# Mutating a nanobody against a Vibrio acyltransferase

Target, an acyltransferase sequence from Vibrio: MKNVSFGSEPHLIEIRDEVTISFNVSFITHDGATWVFRDLYPNVTKFSPILVKKRAFIGANSTILPGVSIGERSIVAAGSVVTRDIPDQEVWGGVPARKIMTFENYLDKLGLEAYE

Starting binder, a nanobody: QVQLQESGGGLVQPGGSLTLSCAASGYTDSILSMGWFRQAPGKENEGVAAILIPFDVTTYADSVKGRFTISRDNAKDTVYLRMNSLKPEDTAIYYCASSEELTWRRRGFDYWGQGTQVTVSS

This is the structural model for those sequences.
């Protein structure tokens, strides 16, 4: 999708089959805040891989932090900051992202409606 | 930004079959859902079938379950509605619609085709 940032370590990001990524999504593979400690701990910057599993959906304007895995058929709601692993078949959202519901419940709530 | 073109409508006898096609063009990378809606004379527009494209998950109105199948061709941005065991009450103008949201709700469909007539009559 448009305007997806893989940052400076794109080799640490694995995106599996049939993943959909909306626009303005950022993947962050290291914590820049450790820069303030470099005088004391020269190798303190941490790099952690990101894994996005099959058929996950990442909503627009979301940020995925280092070390996170996003489960199969899971949804990251638009505008989320994902700080923890998301299990398979769950909908997460917010800053920081938290579980909202299961994928099955999401489908149940949508419905197919004749009138609006 | 997205254009939808339906085809495949026509006159068919009760019990017959028909397949509708909907070709999407323009900015199709943004499409997350596609669906079929219909409107019979004197009736409200109603949902028939829809698909959430990222998940390949489908839904159907109760009145068409087991008779209609929605499918898509990933390579051509085309969805199909295969209609079997057609009944007179299936007579309607069928509209293709698309959405840039993960939704089956009618109000979430932003782009609509011109419609194609399906008539089921002896």
């Amino acid at each position: 999708m448009k305007n997806v940032s893989f940052g400076s370590e794109p080799h640490l990001i694995e995106i599996r089959d049939e993943v959909t990524i909306s626009f303005n999504v950022s993947f962050i593979t290291h914590d820049g805040a450790t820069w303030v400690f470099r005088d004391l701990y020269p190798n303190v910057t941490k790099f952690s891989p990101i894994l996005v599993k099959k058929r996950a959906f990442i909503g627009a304007n979301s940020t995925i932090l280092p070390g996170v895995s996003i489960g199969e058929r899971s949804i990251v709601a638009a505008g989320s900051v994902v700080t923890r692993d998301i299990p398979d078949q769950e909908v997460w959202g917010g800053v920081p992202a938290r579980k909202i519901m299961t994928f099955e419940n999401y489908l149940d709530k949508l419905g197919l409606e004749a009138y609006e | 930004q997205v254009q939808l073109q339906e085809s495949g409508g026509g006159l068919v006898q009760p019990g017959g079959s028909l397949t509708l096609s909907c070709a999407a063009s323009g900015y199709t990378d943004s499409i997350l859902s596609m669906g079929w809606f219909r409107q019979a004379p004197g009736k409200e527009n109603e949902g028939v079938a829809a698909i959430l494209i990222p998940f390949d998950v489908t839904t159907y109105a109760d009145s068409v379950k087991g008779r209609f199948t929605i499918s898509r061709d990933n390579a051509k941005d085309t969805v199909y509605l295969r209609m079997n065991s057609l009944k007179p009450e299936d007579t309607a103008i069928y509209y293709c619609a698309s959405s840039e949201e993960l939704t089956w709700r009618r109000r979430g469909f932003d782009y609509w085709g011109q419609g194609t007539q399906v008539t089921v009559s002896s």

The site combines target loop residues, including T20, R55, F57, R73 and I75, with a helical stretch from F103 to Y115. Numbering runs sequentially along each chain, without an antibody scheme.

All structures and binding effects here are computed, and none is measured. Each candidate mutates the reference, the best binder so far, and is compared with it.

## T to Y at position 59

What's the verdict on T to Y at position 59?

Prediction: Very unfavourable, with much weaker binding. The binder's T59, in CDR2, rests against target L112, while the candidate has no reliable placement. A large, rigid ring may not fit beside the helix.

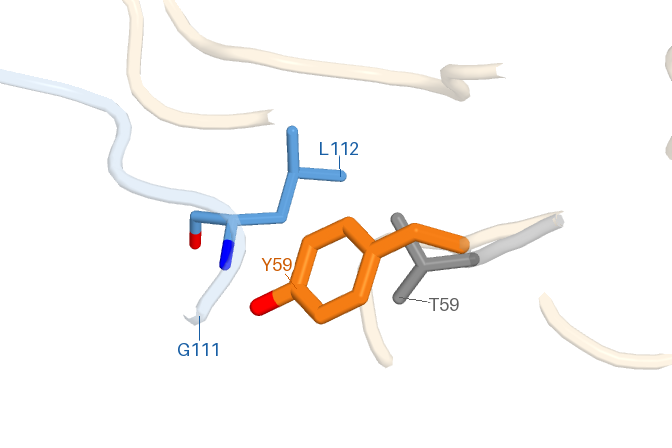
T to Y at 59, overlaid on the reference pose near target G111 and L112, with the old side chain gray, the new orange and target residues blue. Each close-up shows one of several predicted models, with close polar atoms joined by dashes; the description keeps to bonds found in a majority of the models.

## F to Q at position 55, L to M at position 102

With F to Q at position 55 and L to M at position 102, would binding suffer?

Prediction: Yes, it would. In CDR2, binder F55 lies against target F57, R73, I75 and F103. Glutamine loses F57 and I75 but hydrogen-bonds to the target R55 backbone, and binder D56 gains a salt bridge to R55. In CDR3, M102 keeps leucine's contacts and adds target I75. The polar gains may not repay the lost aromatic packing, though neither mutation is tested alone.

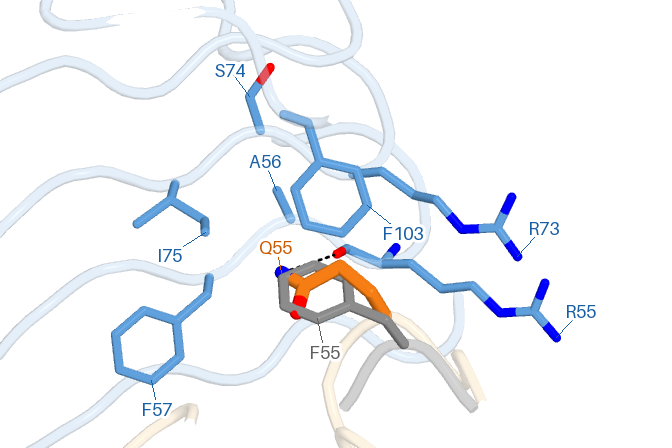
F to Q at 55, with target R55, F57, R73, I75 and F103.

## D to S at position 29, F to W at position 55

If D to S at position 29 and F to W at position 55 went in, would the complex be more or less stable?

Prediction: More stable. Binder W55 keeps the packing on target F57, I75 and F103 and trades the R73 contacts for a hydrogen bond to the R55 backbone. Tryptophan plausibly suits this spot by offering both a broad ring and a donor.

In CDR1, D29 has no lasting contact, whereas S29 grazes target K2. Binder Y27 gains target M1, and binder L102 loses its backbone bond to target Y106. The mutations share the credit, and both enter the reference.

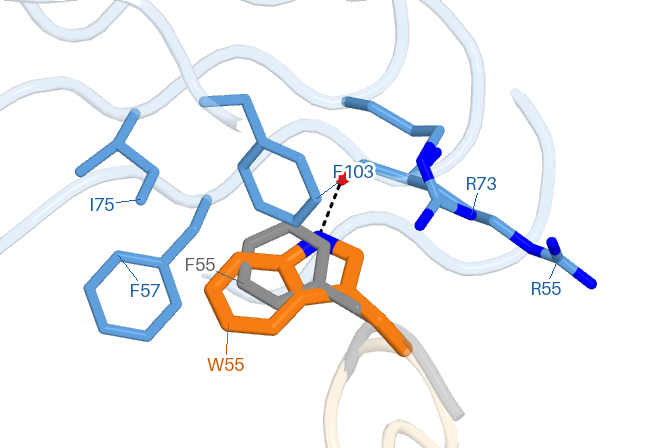
F to W at 55, with target R55, F57, R73, I75 and F103.

## L to R at position 32

If the binder carried L to R at position 32, would binding get stronger?

Prediction: No, it would weaken sharply. The binder's L32, in CDR1, sits on target F57. With arginine, no dependable pose emerges, perhaps because a long, charged chain suits this nonpolar contact poorly.

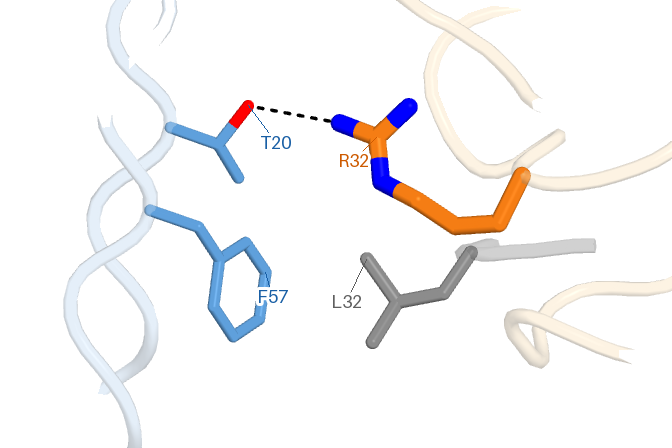
L to R at 32, with target T20 and F57.

## L to I at position 32

What's the verdict on L to I at position 32?

Prediction: Unfavourable, with weaker binding. Both side chains meet target F57, so the contacts don't explain the loss. Isoleucine branches closer to the backbone and may fit less snugly.

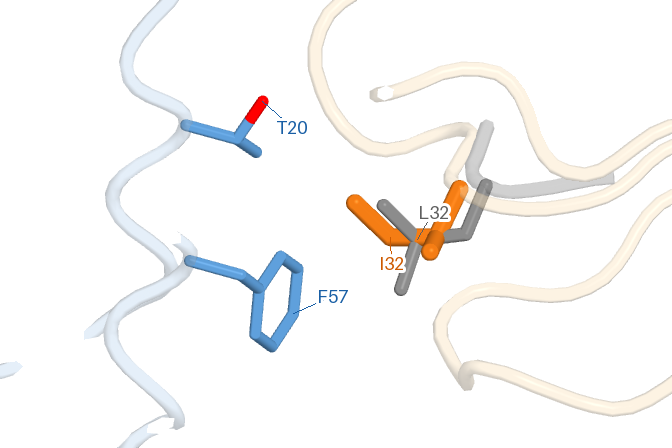
L to I at 32, with target T20 and F57.

## P to D at position 54

If P to D at position 54 were made, would binding suffer?

Prediction: Yes, badly. Binder P54, in CDR2, nestles against target T20 and F57, and the candidate cannot be placed with confidence. Aspartate probably brings charge into a nonpolar spot while removing proline's restraint on the loop.

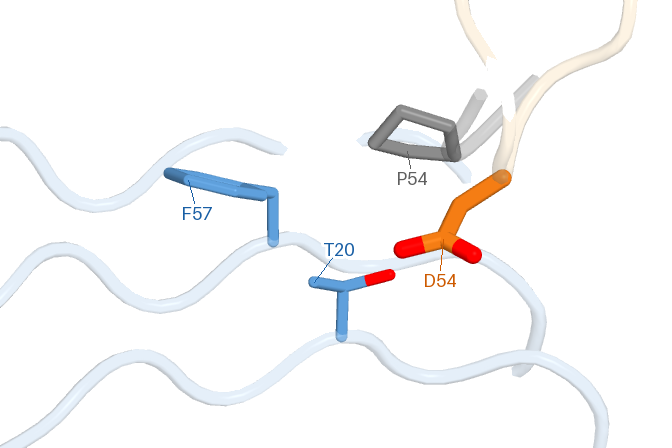
P to D at 54, overlaid on the reference pose near target T20 and F57.

## L to A at position 32

Would L to A at position 32 make the complex more or less stable?

Prediction: Much less stable. Leucine's contact with target F57 gives way to an uncertain pose. Alanine is nonpolar too, but probably too short to fill the space.

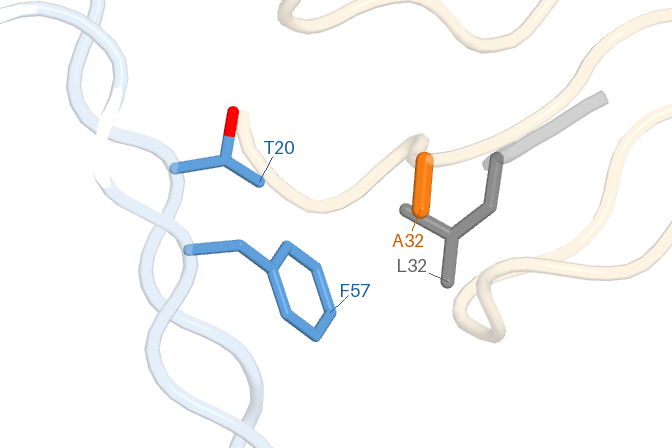
L to A at 32, with target T20 and F57.

## P to Q at position 54, W to M at position 55

With P to Q at position 54 and W to M at position 55, would binding get stronger?

Prediction: No, it would be far weaker, with no trustworthy pose. Both original rings touch target F57, and their flexible replacements may cover it poorly. Methionine also lacks tryptophan's donor for the target R55 backbone. Either mutation could be responsible.

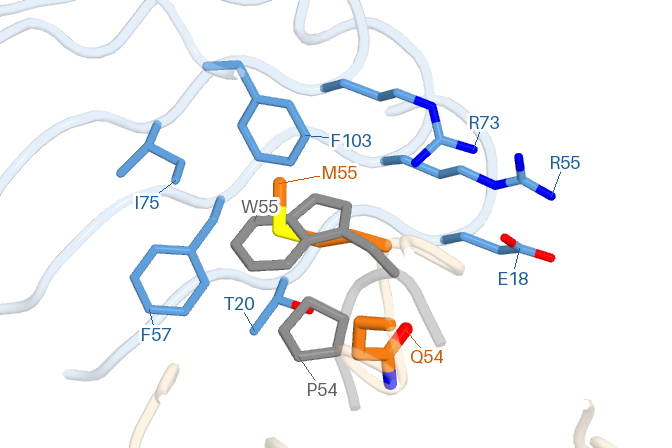
P to Q at 54 and W to M at 55, with target T20, R55, F57, I75 and F103.

## S to D at position 29, L to W at position 52

What's the verdict on S to D at position 29 with L to W at position 52?

Prediction: Strongly unfavourable, and the binder's placement is unresolved. Binder S29 only brushes target K2, while L52, in CDR2, leans on target L110. Crowding by tryptophan is the likelier cause, since the starting binder tolerates D29, but this is not isolated.

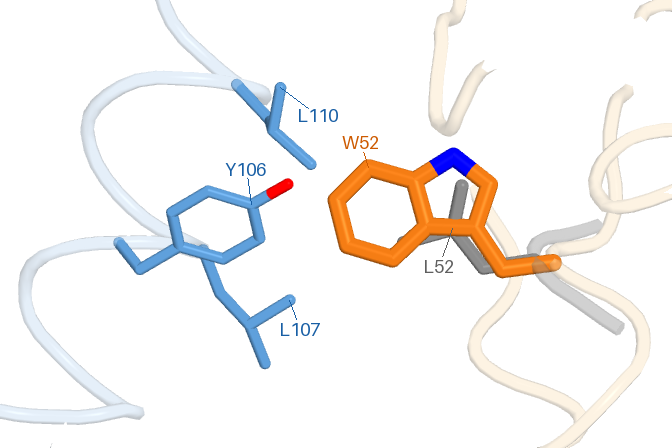
L to W at 52, overlaid on the reference pose near target Y106, L107 and L110.

## Y to G at position 27, L to D at position 102

If Y to G at position 27 and L to D at position 102 were made, would binding suffer?

Prediction: Yes, severely, and no convincing pose remains. Glycine removes the CDR1 ring that touches target M1. Aspartate puts a charge where leucine meets target F57, which is probably costly, though the two effects cannot be separated.

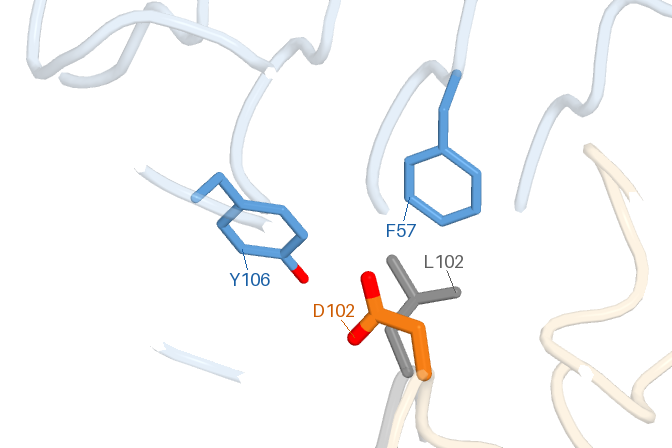
L to D at 102, overlaid on the reference pose near target F57 and Y106.

## W to A at position 55, W to L at position 104

With W to A at position 55 and W to L at position 104, would the complex be more or less stable?

Prediction: Far less stable, without a settled pose. In the reference, binder W55 covers target F57, I75 and F103, and W104, in CDR3, lies along target L110, G111 and A114. Removing both rings probably strips too much packing surface.

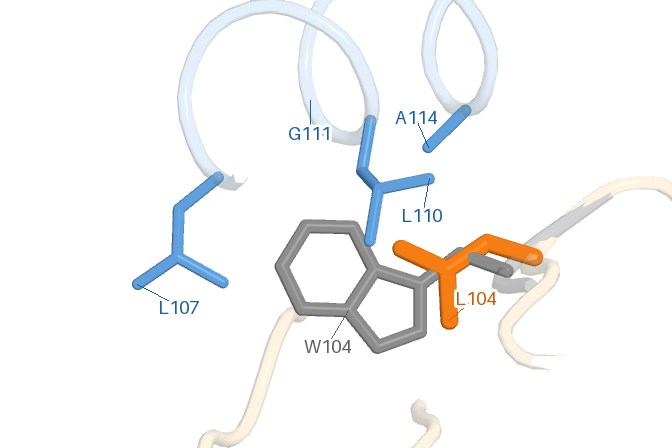
W to L at 104, overlaid on the reference pose near target L107, L110, G111 and A114.

## L to H at position 52, W to E at position 55

If the binder carried L to H at position 52 and W to E at position 55, would binding get stronger?

Prediction: No, it would fall steeply, leaving the pose in doubt. Histidine brings polarity to the contact with target L110, and glutamate brings charge to tryptophan's hydrophobic patch. Either may be a mismatch, despite target R55 and R73 nearby.

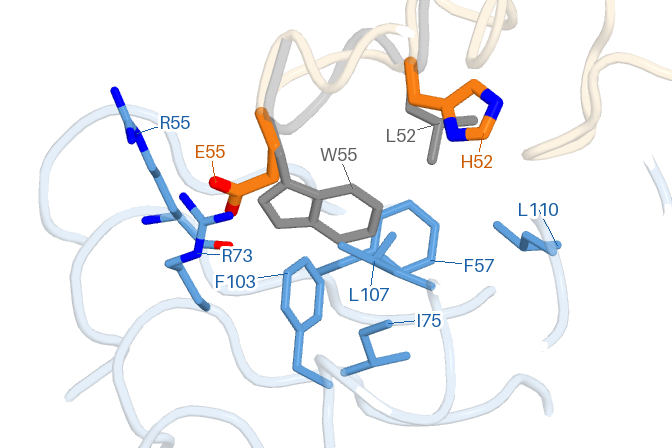
L to H at 52 and W to E at 55, overlaid on the reference pose near target R55, F57, R73, F103 and L110.

## L to Y at position 32, R to M at position 105

What's the verdict on L to Y at position 32 with R to M at position 105?

Prediction: Unfavourable, as binding weakens. Binder Y32 keeps target F57, adds T20 and hydrogen-bonds to S22. In CDR3, R105 touches target E113, but M105 finds no lasting partner. Binder W55 gains target R73, while Y27 loses target M1. These mixed changes don't identify a cause.

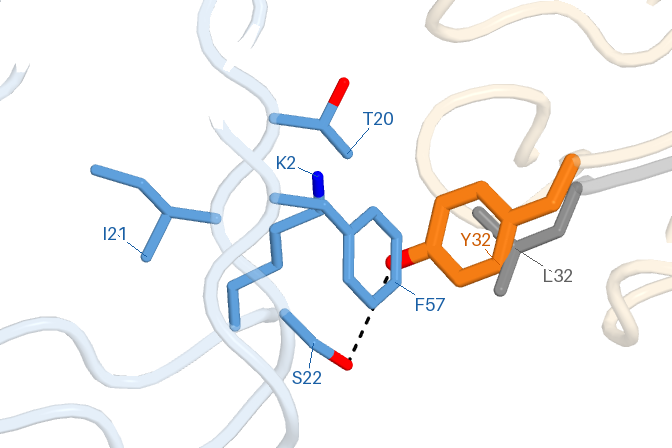
L to Y at 32, with target K2, T20, S22 and F57.

## R to S at position 105

If R to S at position 105 were made, would binding suffer?

Prediction: No, it would actually improve. Arginine's contact with target E113 is replaced by a hydrogen bond from serine to the target E116 backbone. The backbones of binder Y60 and A61 also bond to target Y115. A small polar residue may let the target's tail settle closer. This candidate becomes the reference.

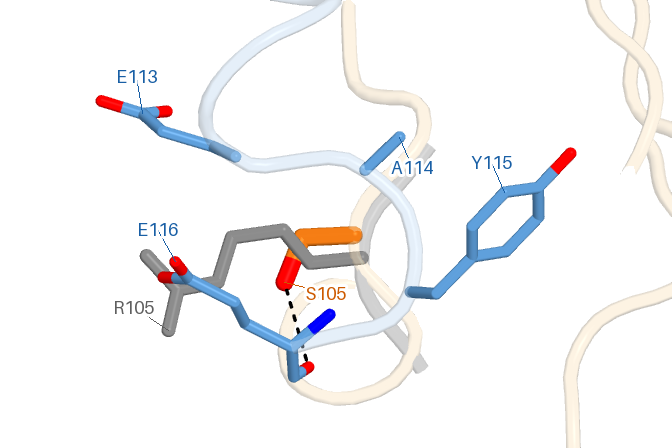
R to S at 105, with target E113, A114, Y115 and E116.

## P to D at position 54, with S105 present

In this reference, would P to D at position 54 make the complex more or less stable?

Prediction: Much less stable, again with no credible pose. Here proline packs against target T20 only, yet replacing it is still costly, which suggests it may also shape CDR2.

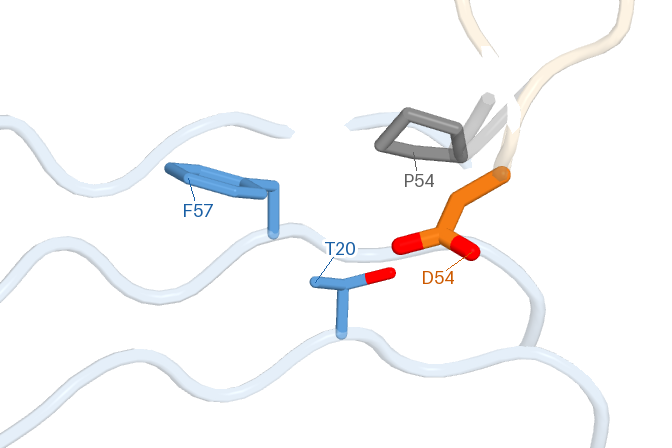
P to D at 54, overlaid on the reference pose near target T20 and F57.

## T to L at position 59, W to F at position 104

With T to L at position 59 and W to F at position 104, would binding get stronger?

Prediction: Yes, it would. Binder T59 skims target Y115, whereas L59 skims G111 and A114. Binder F104 keeps target L110 but gives up tryptophan's contacts with G111 and A114 and its backbone bond to Y115. Binder Y60 and A61 lose their bonds to Y115 too.

These losses don't explain the gain. Perhaps the smaller ring and the leucine, more pliable than the earlier tyrosine, fit the helix better together. Both are carried forward.

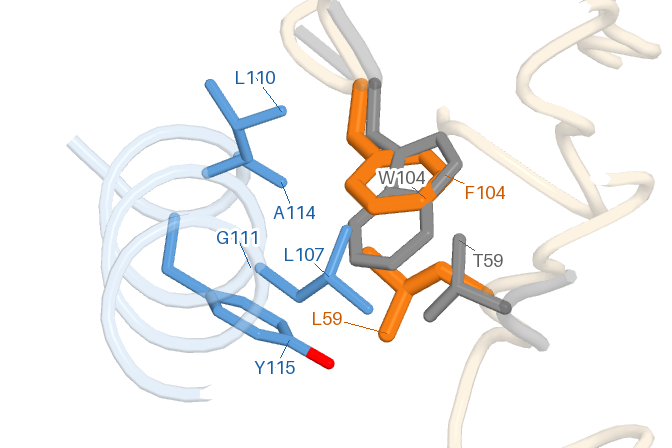
T to L at 59 and W to F at 104, with target L110, G111, A114 and Y115.

## L to F at position 102, S to P at position 105

What's the verdict on L to F at position 102 with S to P at position 105?

Prediction: Very unfavourable, with far weaker binding. Binder F102 meets target F57 and Y106 as leucine does, but P105 loses serine's light touch on target E113 and A114. The binder shifts, and its P54 leaves target F57. Either the bulkier ring or proline's backbone constraint could displace CDR3.

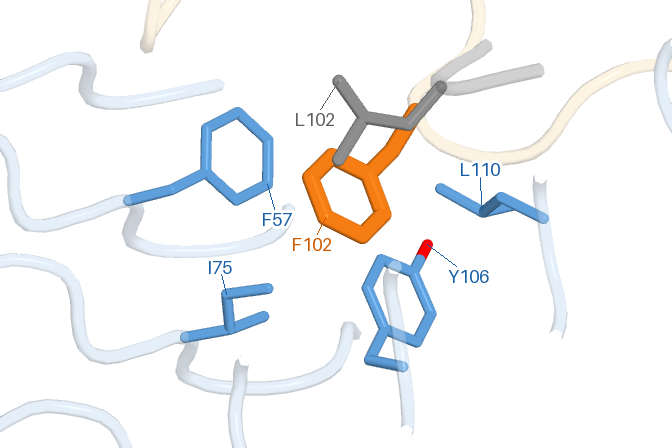
L to F at 102, with target F57, I75, Y106 and L110.

## What this target wants

The best design carries D to S at 29, F to W at 55, T to L at 59, W to F at 104 and R to S at 105. It is predicted to bind far better than the starting binder, with a confidently modelled interface.

Final sequence: QVQLQESGGGLVQPGGSLTLSCAASGYTSSILSMGWFRQAPGKENEGVAAILIPWDVTLYADSVKGRFTISRDNAKDTVYLRMNSLKPEDTAIYYCASSEELTFSRRGFDYWGQGTQVTVSS

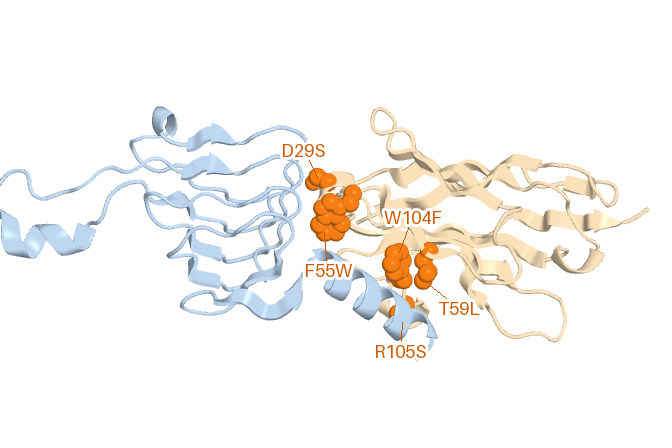
The final complex, with the target pale blue, the binder pale orange and side chains that differ from the start as orange spheres.

The predictions favor a hydrophobic cluster around target F57, formed by binder L32, P54, W55 and L102. Leucine beats every alternative tried at 32, proline is preferred at 54, and tryptophan at 55 combines packing with a bond to the target R55 backbone.

Along the helix, they favor moderately sized nonpolar side chains: binder L52 and F104 on target L110, binder V57 on target L107, and leucine at 59, tested only together with F104. At the edge, small, polar serine is preferred at 105, and binder R107 bonds to the target E116 backbone.

The models argue against charge in the F57 cluster, alanine at 32 and tyrosine at 59. Evidence from paired mutations also cautions against bulky or polar rings at 52, losing the ring at 55, and combining F102 with P105.